# Side-chain recognition between a nanobody and Gin

The target was Gin, the inhibitor of sigma-G from Bacillales.

Target sequence: MVFCPFCEQGVVCKAKVKRLNKVIFICDECDTVWRTPEINDKVDCEPFDIYMEKYGIRGLWSELEDINRNW

Starting nanobody, numbered sequentially along the chain: QVQLVESGGGLVQAGGSLRLSCAVSGRTEDVRINGWFRQAPGKEREFVAGINVISGRTYVADSAKGRFTISRDNAKNSVYLQMDSLKPEDTALYYCAARPQGRFERYPGASEYDYWGQGTQVTVSS

Predicted starting complex, target first:
């Protein structure tokens, strides 16, 4: 398991955004998104709704599939 | 598009228990955090308890710790607030609330919740 370095409460999940066919890494508590598997507060990250807004999609977890906590 | 309907309020003697229910319907996929707030006459609406639907993590205000428990039944899309050891100062209108975003702060304030129920009255007599 990879614990979220920002909120220190959640678990970072590997998931796929269904409509984009893109893999992201997302905290299940605060919704912080990383685009790569290198999870730390020095790597570019952003809120899920901000990430998804760039593609005209609401930042809802129903847009995700293949959610995996043990990646 | 999310509807919230509270039930289970009533009159109870101090030291008693009540269980509040919140039925969640509509676009339930738009709910990440379910919370309970309360408002006593002449006071501001205050956070009581919340649950993250995905992580399962729960949060309870200091005034209710050890006495109130929040839980969720995903199959029924329902959120419950078990209130034990009730005191007269727990008398308030209790609201179910929901927001679509994950928790950015430990206790999101009322202004950060998008959806609200109409409230259920809890009255605790001495």
């Amino acid at each position: 398991m990879v614990f979220c370095p920002f909120c220190e409460q959640g678990v970072v999940c590997k998931a796929k955004v269904k409509r984009l066919n893109k893999v992201i890494f997302i905290c299940d508590e605060c919704d912080t998104v990383w685009r790569t598997p290198e999870i730390n507060d020095k790597v570019d990250c952003e809120p899920f709704d901000i990430y998804m807004e760039k593609y005209g999609i609401r930042g809802l977890w129903s847009e995700l599939e293949d959610i995996n906590r043990n990646w | 598009q999310v509807q919230l309907v509270e039930s289970g309020g009533g009159l109870v003697q101090a030291g008693g228990s009540l269980r509040l229910s919140c039925a969640v319907s509509g676009r339930t996929e738009d709910v990440r955090i379910n919370g309970w707030f309360r408002q006593a006459p002449g006071k501001e609406r205050e956070f009581v308890a919340g649950i993250n639907v995905i992580s399962g993590r729960t949060y309870v205000a200091d005034s209710a710790k050890g006495r109130f428990t929040i839980s969720r039944d995903n199959a029924k899309n329902s959120v419950y607030l078990q209130m034990d050891s009730l005191k007269p100062e727990d008398t308030a209108l209790y609201y179910c609330a929901a927001r679509p975003q994950g928790r950015f702060e430990r206790y999101p304030g009322a202004s950060e919740y998008d959806y609200w129920g109409q409230g259920t009255q809890v009255t605790v007599s001495s």

All structures and binding effects described here were inferred by computation, and none was measured.

## Candidate 1: R32K

In the R32K variant, the binder's predicted hold on the target was stronger. In CDR1, R32 had formed a salt bridge with target D31 and rested against target W61. Lysine kept both interactions, packed against D31 and added a hydrogen bond to the backbone of target D28, although binder N52 lost its packing against target E29. The smaller cationic group probably fitted this acidic site better, and the variant became the incumbent.

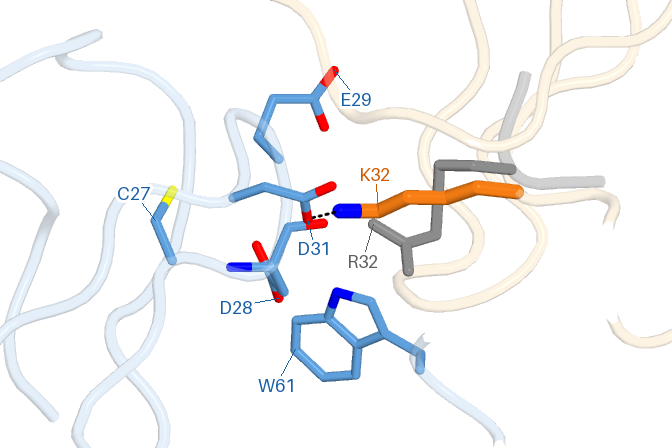
R32K beside target D28, D31 and W61, with the old side chain gray, the new one orange and target residues blue. The close-ups each come from a single predicted structure, whose polar contacts are dashed; the text goes by what most predictions agree on, which may be fewer bonds.

## Candidate 2: E29Q

According to the structural model, E29Q left binding essentially unaffected. This CDR1 residue of the binder lay against target S62 as either glutamate or glutamine, suggesting that the contact did not depend on charge. The mutation was not retained.

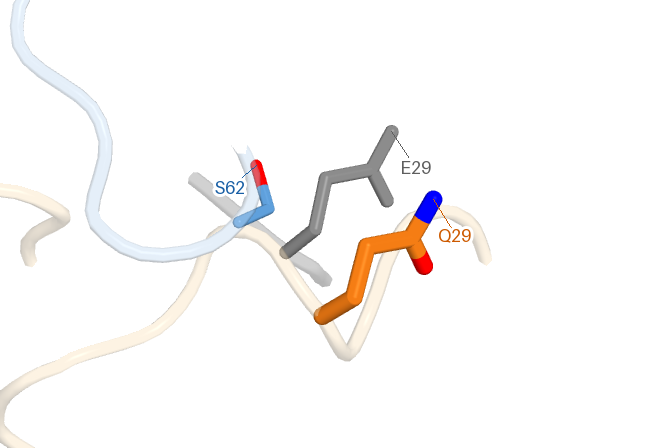
The binder's E29Q mutation beside target S62.

## Candidate 3: S55R

The predicted effect of S55R was that binding became much weaker. S55 in CDR2 had only grazed target D28 and E29. Arginine formed salt bridges with both and a hydrogen bond to the backbone of target Q9. Meanwhile, binder R57 gained a hydrogen bond to Q9 but lost its salt bridge with target E29. The neighbouring arginines may have competed for the same acidic patch.

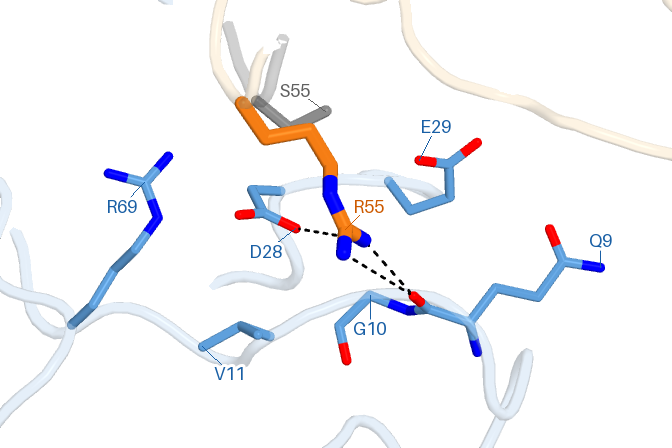
S55R with target Q9, D28 and E29.

## Candidate 4: N52K

In the N52K variant, the modelled hold on the target was weaker. N52 in CDR2 had hydrogen-bonded to target E29 and the backbone of target D28. Lysine instead lay against E29 in a salt bridge, and the pose shifted. Contacts appeared elsewhere, but binder I54 left target W61, binder K32 stopped packing against target D31, and binder R57 lost its salt bridge with target E29. Accommodating the longer side chain apparently cost more than the new ion pair returned.

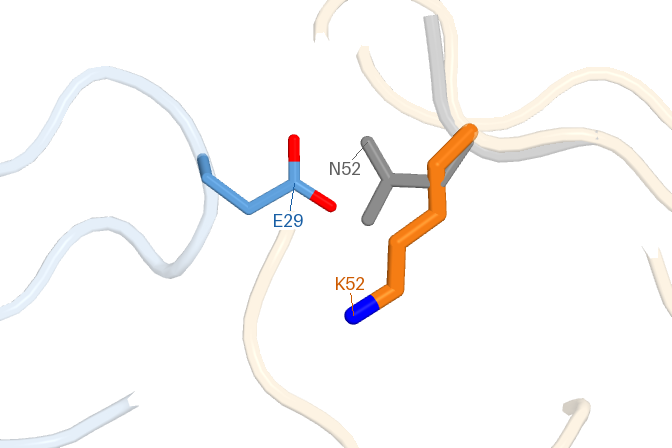
N52K near target E29, with the old binder laid onto the new pose.

## Candidate 5: R57F

According to the model, R57F decreased binding to the target. R57 in CDR2 had formed salt bridges with target D28 and E29. Phenylalanine offered only packing against target Q9 and E29, and binder Y59 lost its hydrogen bond to that glutamate. A neutral ring seemed a poor substitute for a cation between acidic groups.

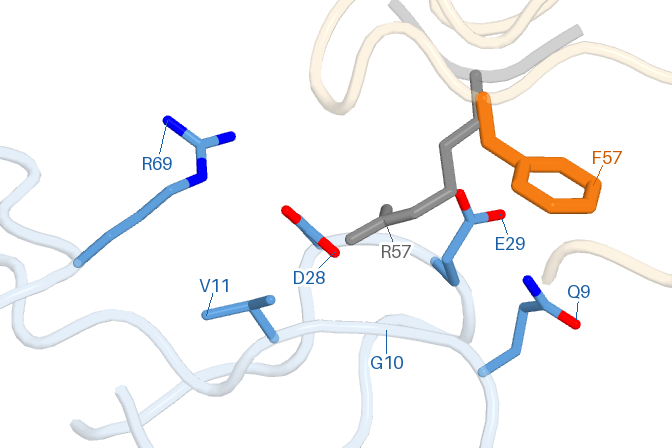
R57F with target Q9, D28 and E29.

## Candidate 6: K32M

The expected effect of K32M was much weaker binding. No reliable pose emerged, so new contacts could not be assigned. Methionine resembles lysine in size but lacks the ammonium group that had engaged target D31 and the backbone of target D28, suggesting that a flexible, greasy chain was insufficient here.

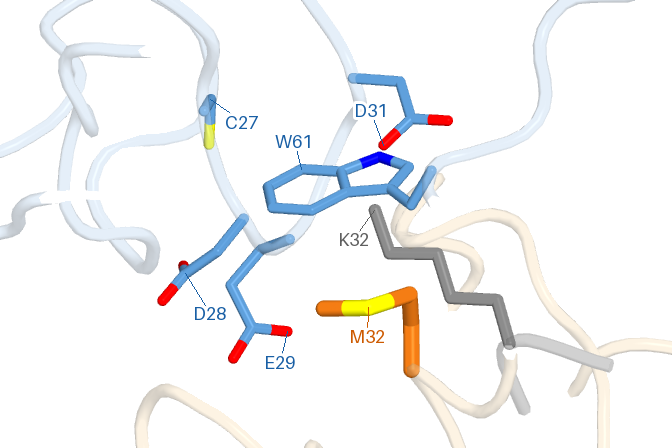
K32M with target D28, D31 and W61.

## Candidate 7: I54K

In the I54K variant, the computed hold on the target was far weaker. I54 in CDR2 had packed against target W61. Lysine preserved that contact and added a hydrogen bond from its backbone to target R69, so the contacts did not explain the loss. One possibility was that the indole ring favored a compact, uncharged neighbour.

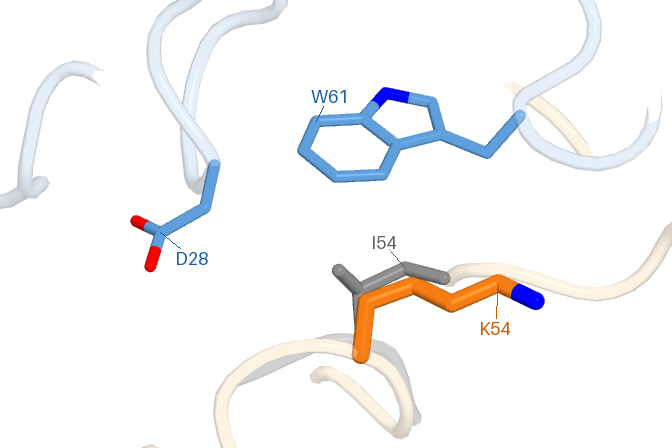
I54K beside target D28 and W61.

## Candidate 8: N52L

According to the structural model, N52L sharply decreased binding. The variant could not be placed on the target with confidence. Leucine is close to asparagine in size, but its side chain cannot hydrogen-bond to target D28 or E29, which pointed to a need for polarity at this position.

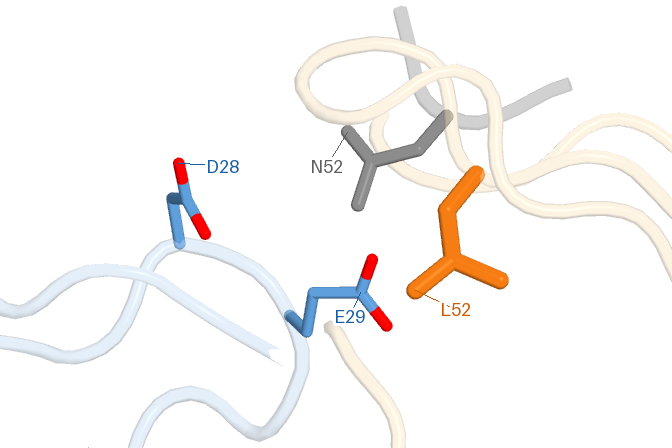
N52L beside target D28 and E29.

## Candidate 9: E105G

The predicted effect of E105G was that binding became stronger. E105 in CDR3 had merely brushed target Q9, and glycine made no lasting contact, so no new interaction accounted for the gain. Removing a negative charge near an acidic surface may have helped, as may greater backbone freedom. The incumbent now carried R32K/E105G.

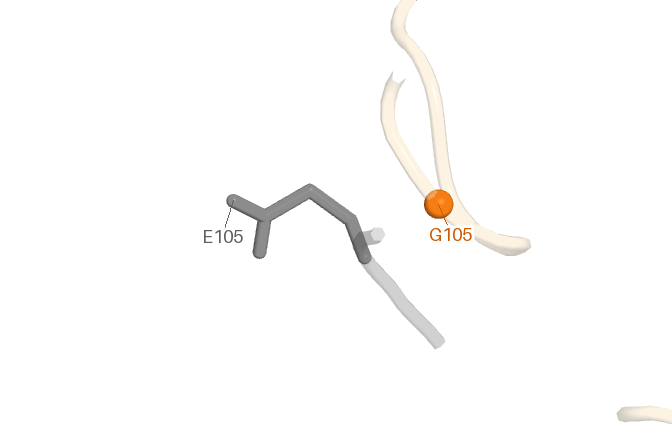
E105G, with no target residue near enough to be drawn.

## Candidate 10: G102Y

In the G102Y variant, the predicted hold on the target was much weaker. The backbone of G102 in CDR3 had hydrogen-bonded to target D31, whereas tyrosine only skimmed target D49. Binder F104 gained packing against target C30, and binder Y107 gained a hydrogen bond to target E29 while binder Y59 lost its own. Glycine probably allowed a close backbone approach that the bulky ring prevented.

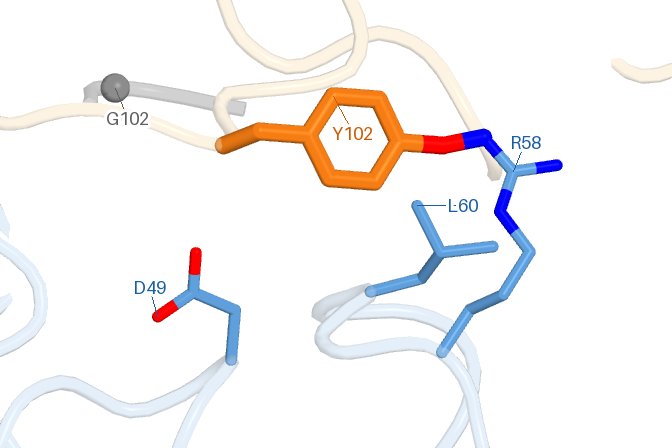
G102Y with target D49, R58 and L60, the old binder laid onto the new pose.

## Candidate 11: K32Y

According to the model, K32Y greatly decreased binding, and no dependable pose was found. Tyrosine can donate a hydrogen bond, but it could not replace lysine's salt bridge with target D31. Taken with the arginine and methionine results, this suggested that binder position 32 needed a positive charge.

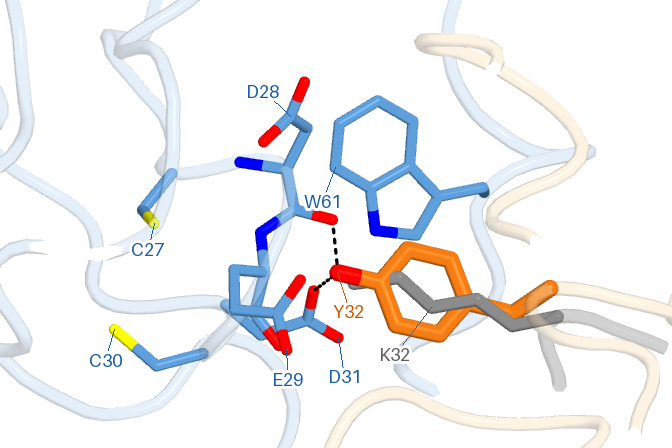
K32Y with target D28, D31 and W61.

## Candidate 12: R103F

The expected effect of R103F was weaker binding. R103 in CDR3 had made only glancing contact with target C30, D31, P47 and D49. With phenylalanine, a main-chain hydrogen bond formed to the backbone of target E29, but binder R57 lost its salt bridge with target D28. That loss may have contributed, along with reduced long-range attraction to the target's acidic residues.

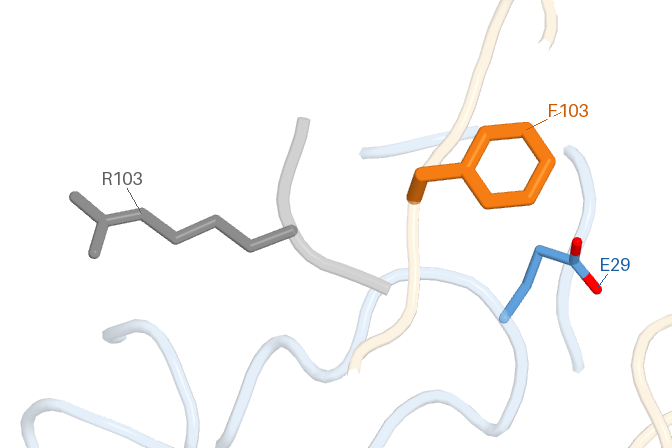
R103F near target E29, with the old binder laid onto the new pose.

## Candidate 13: R57Y

In the R57Y variant, the modelled hold on the target was far weaker, and the pose was uncertain. Like phenylalanine, tyrosine removed the charge that had paired with target D28 and E29, and its hydroxyl apparently offered no compensation. Why the penalty was larger for tyrosine remained unexplained.

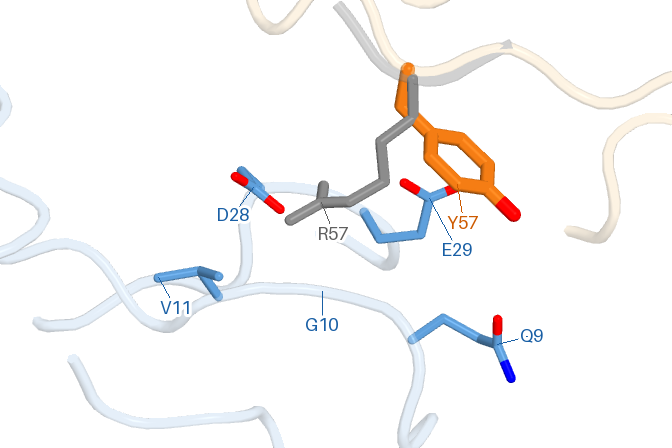
R57Y with target Q9, D28 and E29, the variant laid onto the earlier design's pose.

## Candidate 14: N52G

According to the structural model, N52G strongly decreased binding. Glycine lost asparagine's hydrogen bonds to target D28 and E29 and made no persistent contact, although binder S55 gained a hydrogen bond to target E29. Together with lysine and leucine, this implied that the site favored a short polar side chain able to reach both partners.

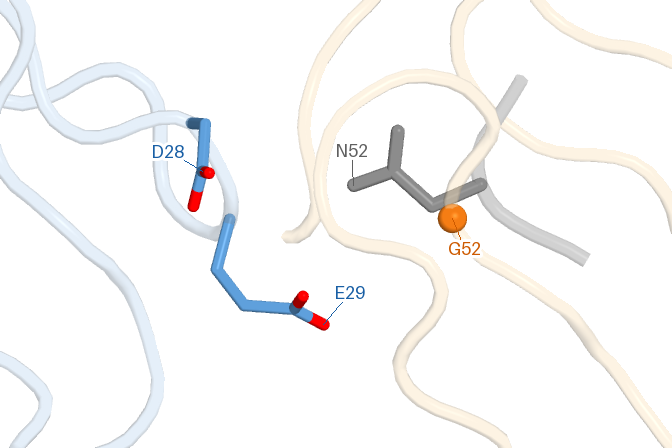
N52G beside target D28 and E29.

## Candidate 15: F104W

The predicted effect of F104W was that binding became stronger. F104 in CDR3 had lacked any stable contact with the target. Tryptophan packed against target F6, E46 and P47 and hydrogen-bonded to target T32. The indole probably succeeded by combining a larger surface with an NH donor that phenylalanine lacks. The mutation joined the incumbent.

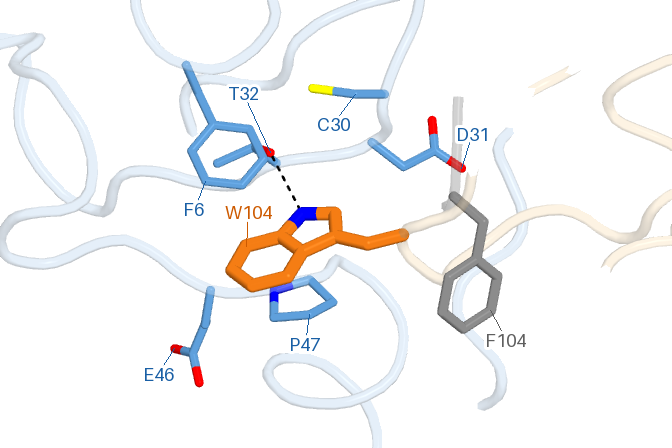
F104W with target F6, T32, E46 and P47.

## Candidate 16: R106E

In the R106E variant, the computed hold on the target was much weaker. Neither residue at this CDR3 position touched the target consistently, so the effect appeared indirect. Binder N52 exchanged its hydrogen bond to target E29 for packing, binder K32 lost contact with that glutamate, and binder Q101 left target L60. Binder S55 and R103 gained hydrogen bonds to target E29. The reversed charge may have repelled the acidic surface or reshaped the loop, and the mutation was not retained.

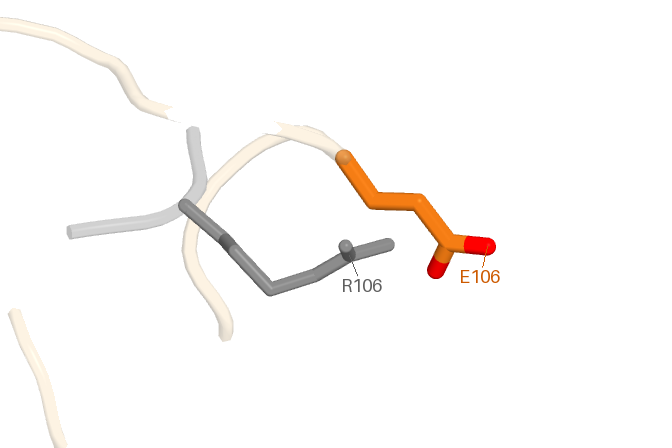
R106E, with the old binder laid onto the new pose and no target residue near enough to be drawn.

## What the target asked of a binder

The best design was R32K/E105G/F104W, which had a confidently modelled interface and was predicted to bind far better than the starting nanobody.

Final sequence: QVQLVESGGGLVQAGGSLRLSCAVSGRTEDVKINGWFRQAPGKEREFVAGINVISGRTYVADSAKGRFTISRDNAKNSVYLQMDSLKPEDTALYYCAARPQGRWGRYPGASEYDYWGQGTQVTVSS

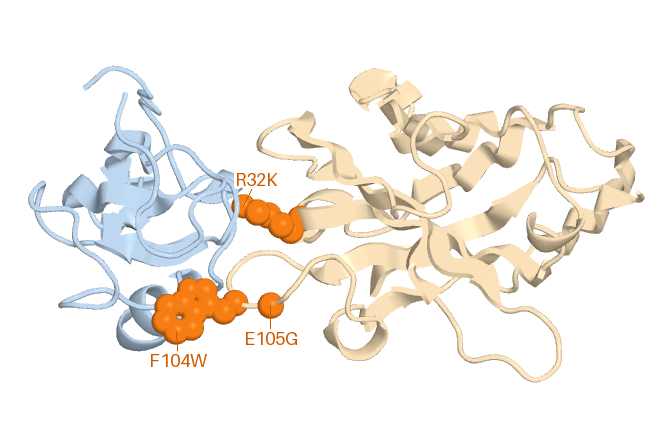
The final complex, with the target pale blue, the binder pale orange and the R32K/E105G/F104W positions as orange spheres.

The predictions favored precisely placed cations and hydrogen-bond donors around the target's acidic D28, E29 and D31. On the binder, this meant lysine in preference to arginine at 32, arginine at 57 and the short amide of N52, supported by the hydroxyl of Y59. Glycine at 102 appeared to let the backbone bond to target D31, F48 and D49. Packing surrounded this polar core, with binder I54 against target W61, binder Q101 against target L60 and W61, and the large indole of binder W104 against target F6, E46 and P47.

The predictions disfavored neutral replacements at binder positions 32, 57 and 103, bulk at 102 and a negative charge at 106, and they preferred glycine to glutamate at 105. Yet new cations at 52, 54 and 55 all weakened modelled binding, so positive charge seemed useful only where it fitted the existing network.